# A nanobody against an Arthrobacter DUF2384 protein

An aspartate stood out on one helix of the target, a negative charge next to a nonpolar patch of alanine, valine and leucine. The target was a DUF2384 domain-containing protein from an unclassified Arthrobacter, possibly just one domain of it, and the binder was a nanobody. All structures and binding effects here came from calculation rather than experiment.

Target sequence: MSDGPEVIAQRLLTLLGDDVVAALLDVSTGEPGRWAIGQEVPNEEYLVKLADLDTLAGHLRTAFTPAQARLWLEGHDAHLNDRPIDVYRREGSAAVIEAIRAHEQGAFA

Starting nanobody: QVQLQESGGGLVQAGGSLRLSCAASGNISSIAAMGWYRQAPGKEREFVAAIGGLGVTFYADSVKGRFTISRDNAKNTVYLQMNSLKPEDTAVYYCASSGGKYWGQGTQVTVSS

Predicted complex (target, then binder):
Amino acid sequence: MSDGPEVIAQRLLTLLGDDVVAALLDVSTGEPGRWAIGQEVPNEEYLVKLADLDTLAGHLRTAFTPAQARLWLEGHDAHLNDRPIDVYRREGSAAVIEAIRAHEQGAFA
Amino acid sequence: QVQLQESGGGLVQAGGSLRLSCAASGNISSIAAMGWYRQAPGKEREFVAAIGGLGVTFYADSVKGRFTISRDNAKNTVYLQMNSLKPEDTAVYYCASSGGKYWGQGTQVTVSS
Repeated sequence: MSDGPEVIAQRLLTLLGDDVVAALLDVSTGEPGRWAIGQEVPNEEYLVKLADLDTLAGHLRTAFTPAQARLWLEGHDAHLNDRPIDVYRREGSAAVIEAIRAHEQGAFA
Repeated sequence: QVQLQESGGGLVQAGGSLRLSCAASGNISSIAAMGWYRQAPGKEREFVAAIGGLGVTFYADSVKGRFTISRDNAKNTVYLQMNSLKPEDTAVYYCASSGGKYWGQGTQVTVSS
């Protein structure tokens, strides 16, 4: 029915790399990589977070190249008045997706 | 400012089916990842299933093959179809947003043997 956590991790790593994914999920560097190759299965506490990050990644892919997405996540965003990566860690994807939509409309808020 | 409301719980015989709904309302307008959790008397709350905004799903091992999570984005509603119910599925079922910021009040599911 749906892809397993290892496939989701593979997609996330392709877009953002291990370091950015680990930072977004607040896990140790290298841990998402081990999920992606099947050496480790995420604890159930991370499954909703993975689903949430996959949603954000989908929106990032439509708005940015991978290099642009990583730079945007780590820079200051006027709509959020904050760094998107820090907002994501506090609040999850919804607020960050709103900021991506504002960027797609050509507005810096 | 977000409210989550579960519905669809009830009493059912073992082997039966129920469909739970979780409707979201308030200031959250976009789809976020949602989860279903359950808590039986005297036990810790446990993960049941998750669904992402673009449709990815995850399940606890204890419910795989019997439960299906889905969503209707137009209605801001997440569903949990529960088939082949067992007495050990008896619990209060909660929906929650990712990160655990918003929780519903719960709906009772009781599976009689």

Residues are numbered sequentially along each chain, not by an antibody scheme. Mutations always refer to the binder.

That aspartate, the target's Asp52, initially met the binder's Ala33 in CDR1 and Ser98 in CDR3. CDR2 covered the neighbouring patch and reached the target's N-terminus, while framework Phe47 rested on the target's Glu44, Leu47 and Val48. The starting design was the first running best.

## 1. Ser30Trp, Ala33Val and Phe58Trp

Ser30Trp, Ala33Val and Phe58Trp together were predicted to be severely damaging, leaving no reliable pose. The binder's Ser30 had been peripheral, but Ala33 had sat against the target's Ala51 and Asp52, and Phe58 among its Pro5, Ile8, Leu47, Leu50 and Ala51. Extra bulk at either packed position might have caused crowding.

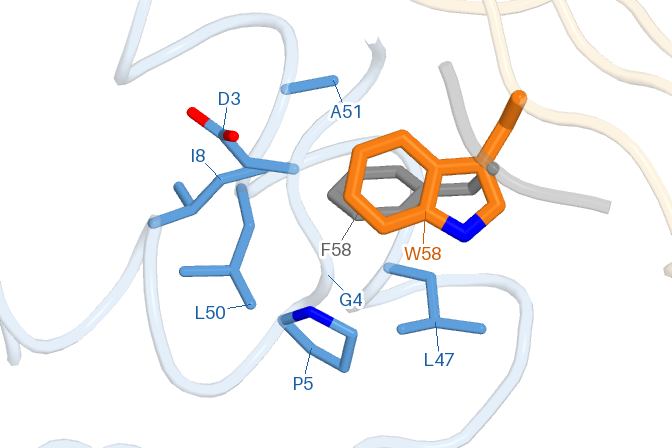
Phe58Trp near the target's Pro5, Ile8, Leu47 and Ala51, with the old side chain gray, the new one orange and target residues blue. Here and below, any dashes link polar atoms that lie close in one sampled model; the text counts only contacts that most of the models share.

## 2. Leu54Arg

Leu54Arg underperformed heavily in silico. The leucine, in CDR2, had leaned on the target's Thr55, and with arginine no convincing complex emerged. A long, charged side chain was perhaps a poor substitute for that nonpolar contact, even with the target's Asp54 nearby.

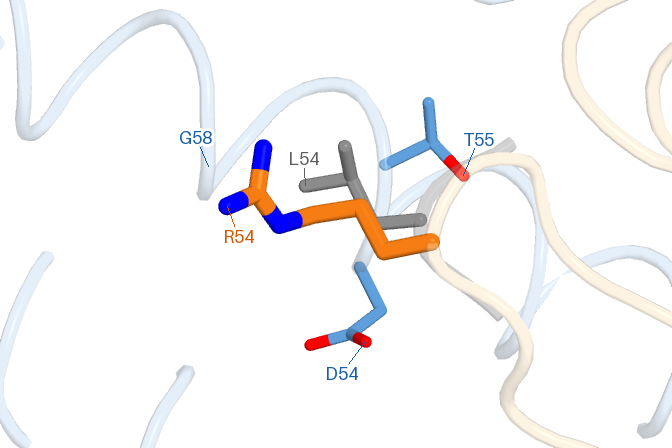
Leu54Arg with the target's Asp54, Thr55 and Gly58.

## 3. Gly53Trp

A large loss was predicted for Gly53Trp. The glycine's backbone had hydrogen-bonded to the target's Thr55, and the mutant could not be placed with confidence. So close an approach probably left no space for an indole, or needed a backbone shape that glycine adopts easily.

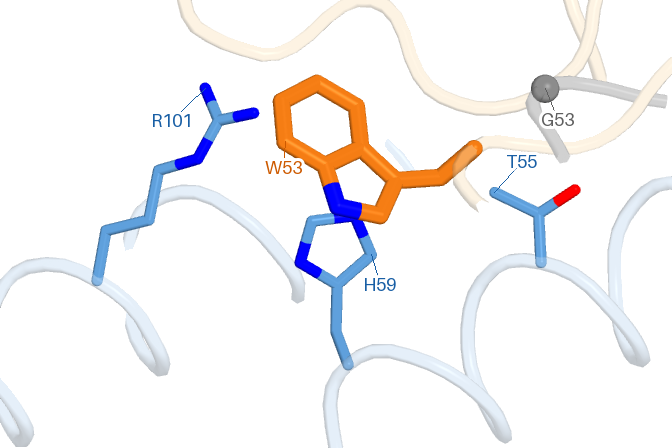
Gly53Trp with the target's Thr55, His59 and Arg101.

## 4. Ala33Leu, Gly52Ser and Phe58Tyr

The mutant combining Ala33Leu, Gly52Ser and Phe58Tyr fell far below the running best in silico and had no dependable pose. All three original residues had faced the target's Ala51, with the binder's Gly52 only grazing it and Thr55. Each replacement added volume there, though none could be blamed individually.

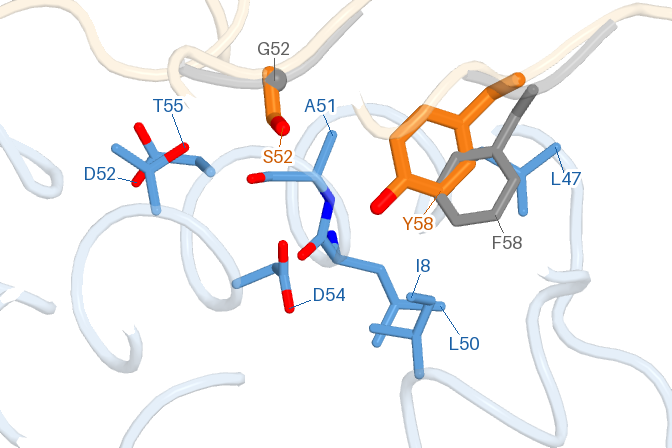
Phe58Tyr and Gly52Ser, laid onto the earlier pose, near the target's Ile8, Leu47, Ala51 and Thr55.

## 5. Ile31His, Ala50Tyr and Thr57Glu

Ile31His, Ala50Tyr and Thr57Glu were predicted to be very damaging as a set, and the binding mode became uncertain. The binder's Ile31 had made no lasting contact, Ala50 had touched the target's Val48, and the Thr57 backbone had bonded to its Ser2. Tyrosine in an alanine's space was a plausible culprit, but was not tested alone.

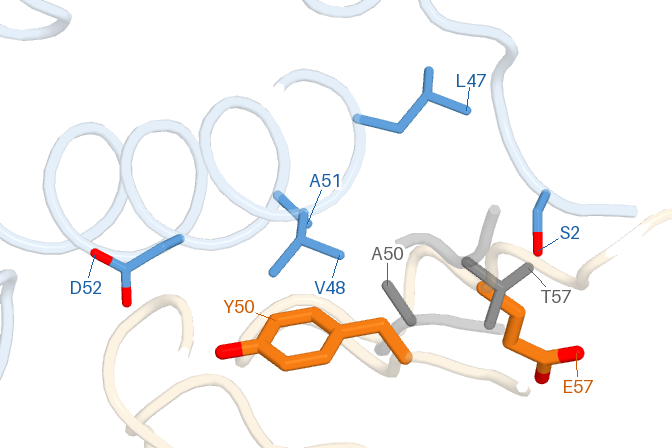
Ala50Tyr and Thr57Glu with the target's Ser2, Leu47, Val48 and Ala51.

## 6. Ser98Gly

Ser98Gly outperformed the starting design by a wide margin in silico. The serine had packed against and hydrogen-bonded to the target's Asp52, whereas glycine merely brushed Val48, Lys49 and Asp52. However, the binder's Ala33 backbone now bonded to Asp52, and its Phe58 gained contact with the target's Gly4. Removing the side chain may have let the carboxylate settle against CDR1 instead. This mutant became the running best.

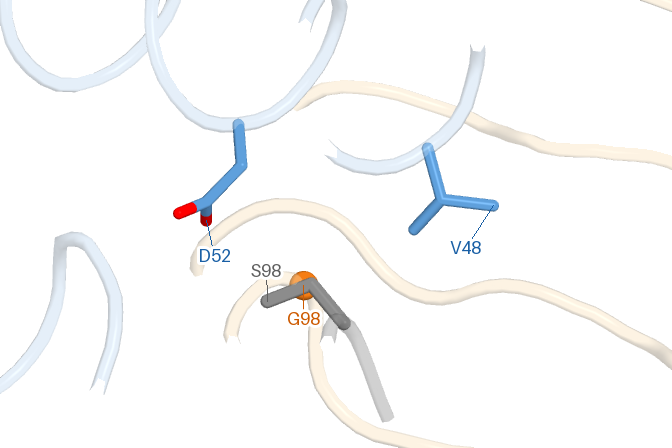
Ser98Gly with the target's Val48 and Asp52.

## 7. Ser30Ile, Leu54Met and Phe58Asn

With Ser30Ile, Leu54Met and Phe58Asn, the nanobody underperformed badly in silico and found no credible pose. The binder's Ser30 had only skimmed the target's Ile97 and Arg101, and methionine kept position 54, beside Thr55, nonpolar. Replacing the well-packed Phe58 ring with a small amide seemed the likeliest cause, though the combination left that unproven.

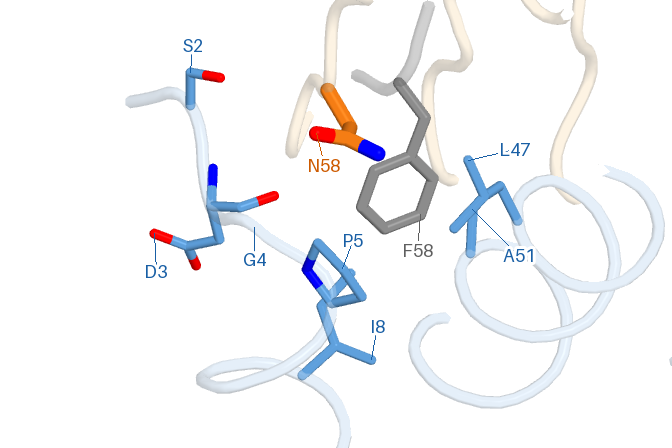
Phe58Asn with the target's Gly4, Pro5, Leu47 and Ala51.

## 8. Gly52Leu

Gly52Leu was predicted to be highly damaging, with no trustworthy complex. The glycine had made only glancing contact with the target's Ala51 and Thr55. Light contact need not mean spare room, and leucine probably could not fit between CDR2 and the helix.

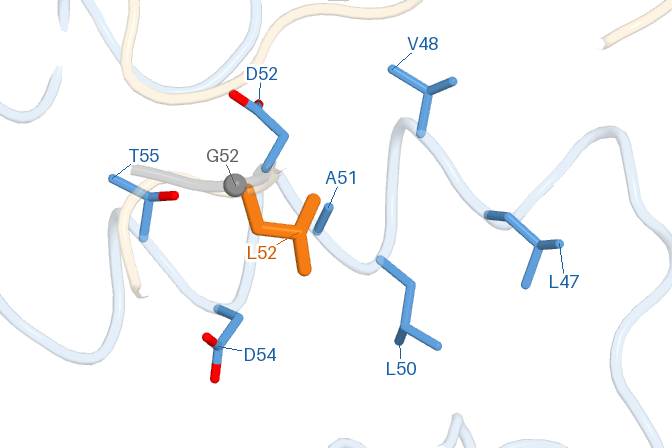
Gly52Leu, laid onto the earlier pose, near the target's Ala51, Asp52 and Thr55.

## 9. Gly99Asn

Gly99Asn was predicted to be tolerated, scarcely differing from the running best. Glycine had hovered near the target's Asp52, Glu91 and Gly92, while asparagine packed against Glu91 and bonded to its backbone. The binder's Leu54 also reached the target's Gly58, but the Ala33 bond to Asp52 disappeared, as did the binder's Lys101 contact with Glu91. Gains and losses apparently cancelled, and the mutation was not kept.

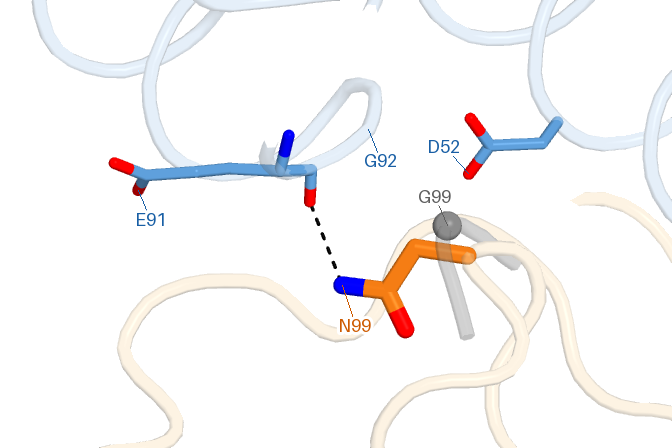
Gly99Asn with the target's Asp52, Glu91 and Gly92.

## 10. Phe58Lys, Tyr59Lys and Gly98Asn

Phe58Lys, Tyr59Lys and Gly98Asn jointly underperformed by a long way in silico, and no pose was well supported. The binder's Tyr59 had hardly met the target's Glu44, so the other mutations looked more suspect. One put a charge where a ring had covered nonpolar residues, and the other restored a side chain beside the target's Asp52.

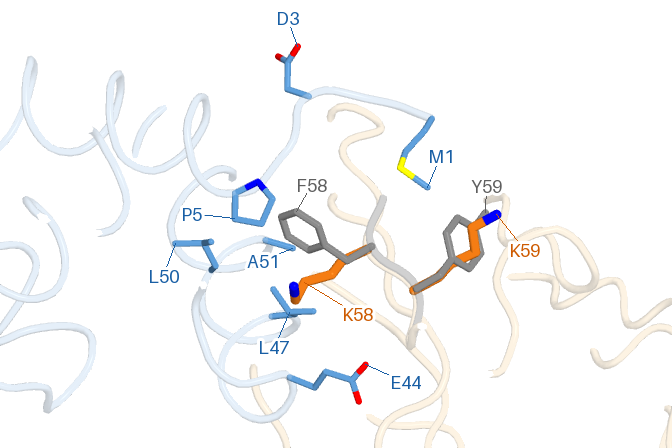
Phe58Lys and Tyr59Lys, laid onto the earlier pose, near the target's Pro5, Glu44, Leu47 and Ala51.

## 11. Ala50Gln

For Ala50Gln the prediction was again severe damage, without a reliable pose. The alanine's methyl group had rested on the target's Val48. Glutamine was probably too long or too polar for that spot, consistent with the earlier loss in the mutant carrying tyrosine there.

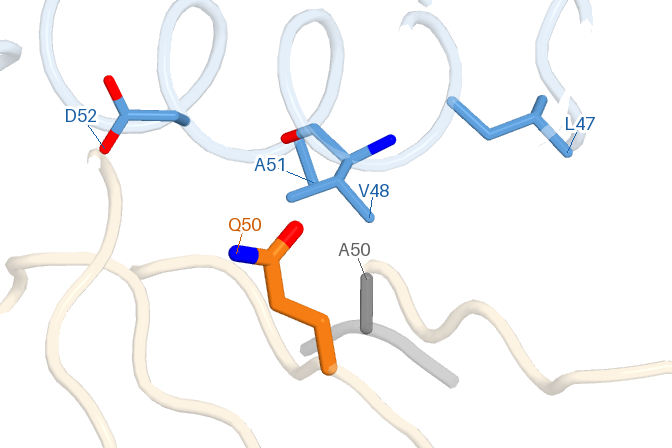
Ala50Gln with the target's Leu47, Val48, Ala51 and Asp52.

## 12. Ala33Phe, Ala50Gly and Gly52Phe

Combining Ala33Phe, Ala50Gly and Gly52Phe was predicted to be deeply damaging, and the complex lost definition. The mutant removed the methyl that had touched the target's Val48 and put rings where small residues had faced its Ala51, Asp52 and Thr55. Crowding seemed likely, given what leucine alone had done at binder position 52.

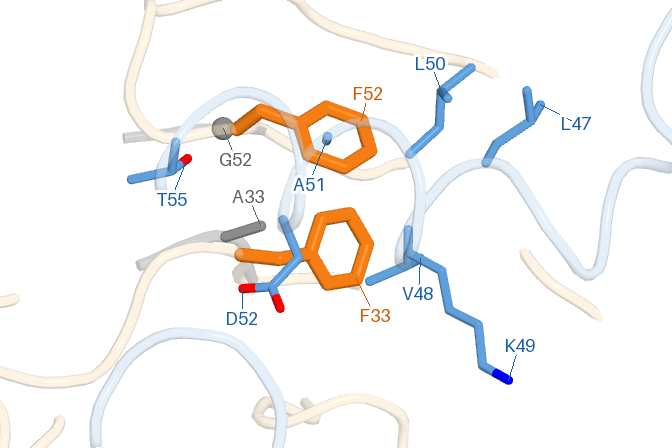
Ala33Phe and Gly52Phe, laid onto the earlier pose, near the target's Ala51, Asp52 and Thr55.

## 13. Ala32Ser, Gly35Ile and Gly99Arg

Ala32Ser, Gly35Ile and Gly99Arg together were predicted to be clearly advantageous. The binder's Ser32 kept the alanine's faint contacts, while Ile35 packed against the target's Val48, which glycine had only grazed. Arg99 lay along the target's Lys49, Asp52 and Gly92 and hydrogen-bonded to the backbone of Tyr88 and Arg89, plausibly because carbonyls at a helix end suit a positive donor.

The binder's Ile31 also engaged, bonding through its backbone to the target's Ser93 and Ala94 and packing on Ala94. In exchange, the binder's Tyr37 and Ala50 lost contact with Val48, and its Phe47 with Leu47. The credit could not be divided, and all three mutations entered the running best.

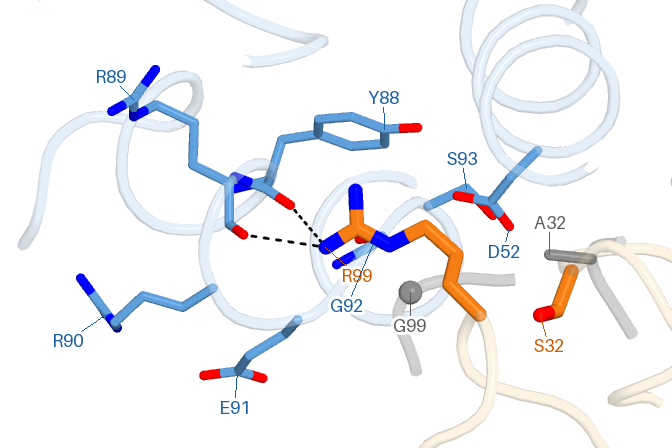
Gly99Arg and Ala32Ser with the target's Asp52, Tyr88, Arg89, Gly92 and Ser93.

## 14. Ile31Thr

Ile31Thr was essentially neutral in silico. Threonine preserved the backbone bonds to the target's Ser93 and Ala94 and the packing against Ala94 and Ile97. Main-chain bonding presumably made the exchange between two beta-branched residues easy. Isoleucine was retained.

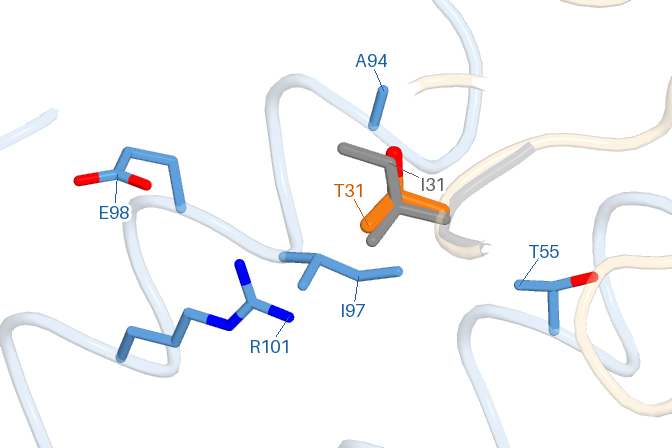
Ile31Thr with the target's Thr55, Ala94 and Ile97.

## 15. Phe58Ile

Phe58Ile plainly underperformed in silico. Isoleucine still reached the target's Ile8 and Leu47 but lost Pro5 and Ala51. Being nonpolar was evidently insufficient, and the ring's breadth seemed necessary to span the patch, so phenylalanine stayed.

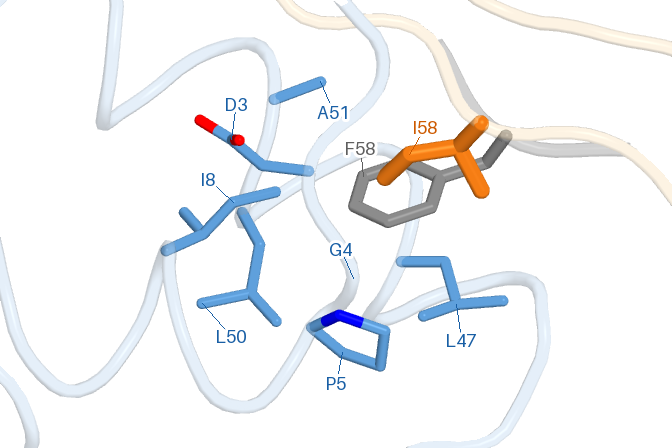
Phe58Ile with the target's Pro5, Ile8, Leu47 and Ala51.

## 16. Arg99Phe

Arg99Phe was predicted to be strongly damaging. The ring kept contact with the target's Lys49, Asp52 and Gly92 and added Tyr88 and Glu91, but could not make arginine's hydrogen bonds. The binder's Ile31 also lost its hold on the target's Ser93 and Ala94. New packing, from Ser29 to the target's Ile97, Ile31 to Thr55 and Leu54 to Asp54, did not compensate. This suggested that arginine's polar tip mattered and helped seat CDR1.

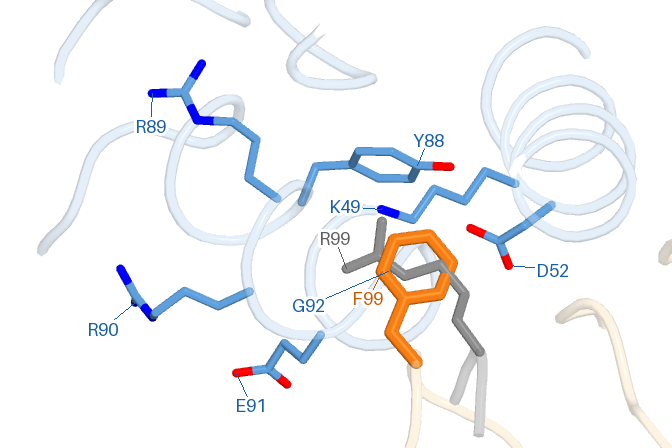
Arg99Phe with the target's Lys49, Asp52, Tyr88, Arg89 and Gly92.

## 17. Asn27Ser

Asn27Ser was predicted to be tolerated, with no appreciable gain. Both side chains, at the edge of CDR1, only skimmed the target's Arg101, so little was at stake. The mutation was not carried forward.

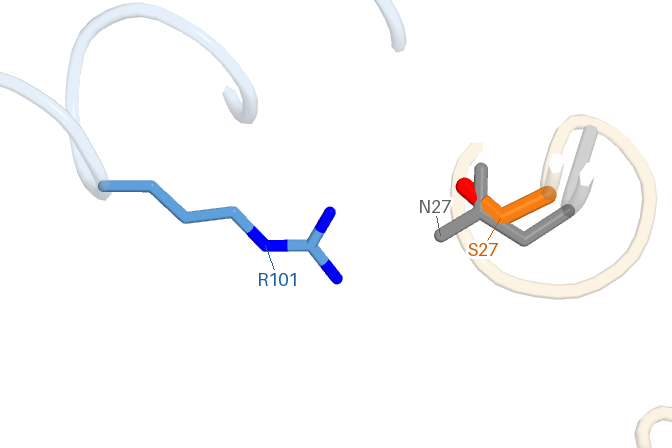
Asn27Ser with the target's Arg101.

## What this target wants from a binder

The overall best was mutant 13, carrying Ala32Ser, Gly35Ile, Ser98Gly and Gly99Arg. It far outperformed the start in silico and had a confidently predicted interface.

Best sequence: QVQLQESGGGLVQAGGSLRLSCAASGNISSISAMIWYRQAPGKEREFVAAIGGLGVTFYADSVKGRFTISRDNAKNTVYLQMNSLKPEDTAVYYCASGRGKYWGQGTQVTVSS

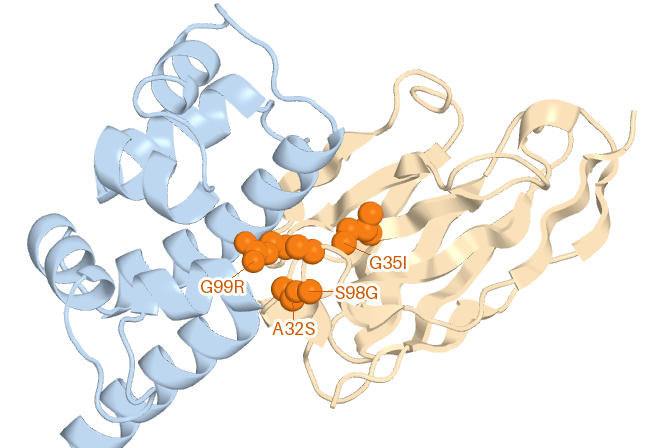
The whole final complex, with the target pale blue, the binder pale orange and side chains that differ from the start as orange spheres.

The predictions favored small binder residues against the target's central helix: Gly52, Gly53, Ala33 and Ala50, plus Gly98, which appeared to let the Ala33 backbone bond to the target's Asp52. Around them they favored nonpolar cover, with Phe58 across the target's Pro5, Ile8, Leu47 and Ala51, and Leu54 on Thr55. The binder's Val56 on Ile8 and Ala51, and Phe47 and Ile35 on Val48, extended that cover, though their contributions were not isolated.

At the polar end, the predictions favored Arg99 reaching the backbone of the target's Tyr88 and Arg89. Main-chain bonds from binder residues 31, 53 and 57 completed the modelled interface, and positions 27 and 31 accepted modest substitutions. They argued against bulk at binder positions 50, 52 and 53, arginine at 54 and a nonpolar ring at 99. Enlarging Ala33 also looked risky, though it was only tried in combinations, and no mutant that replaced Phe58 matched its running best.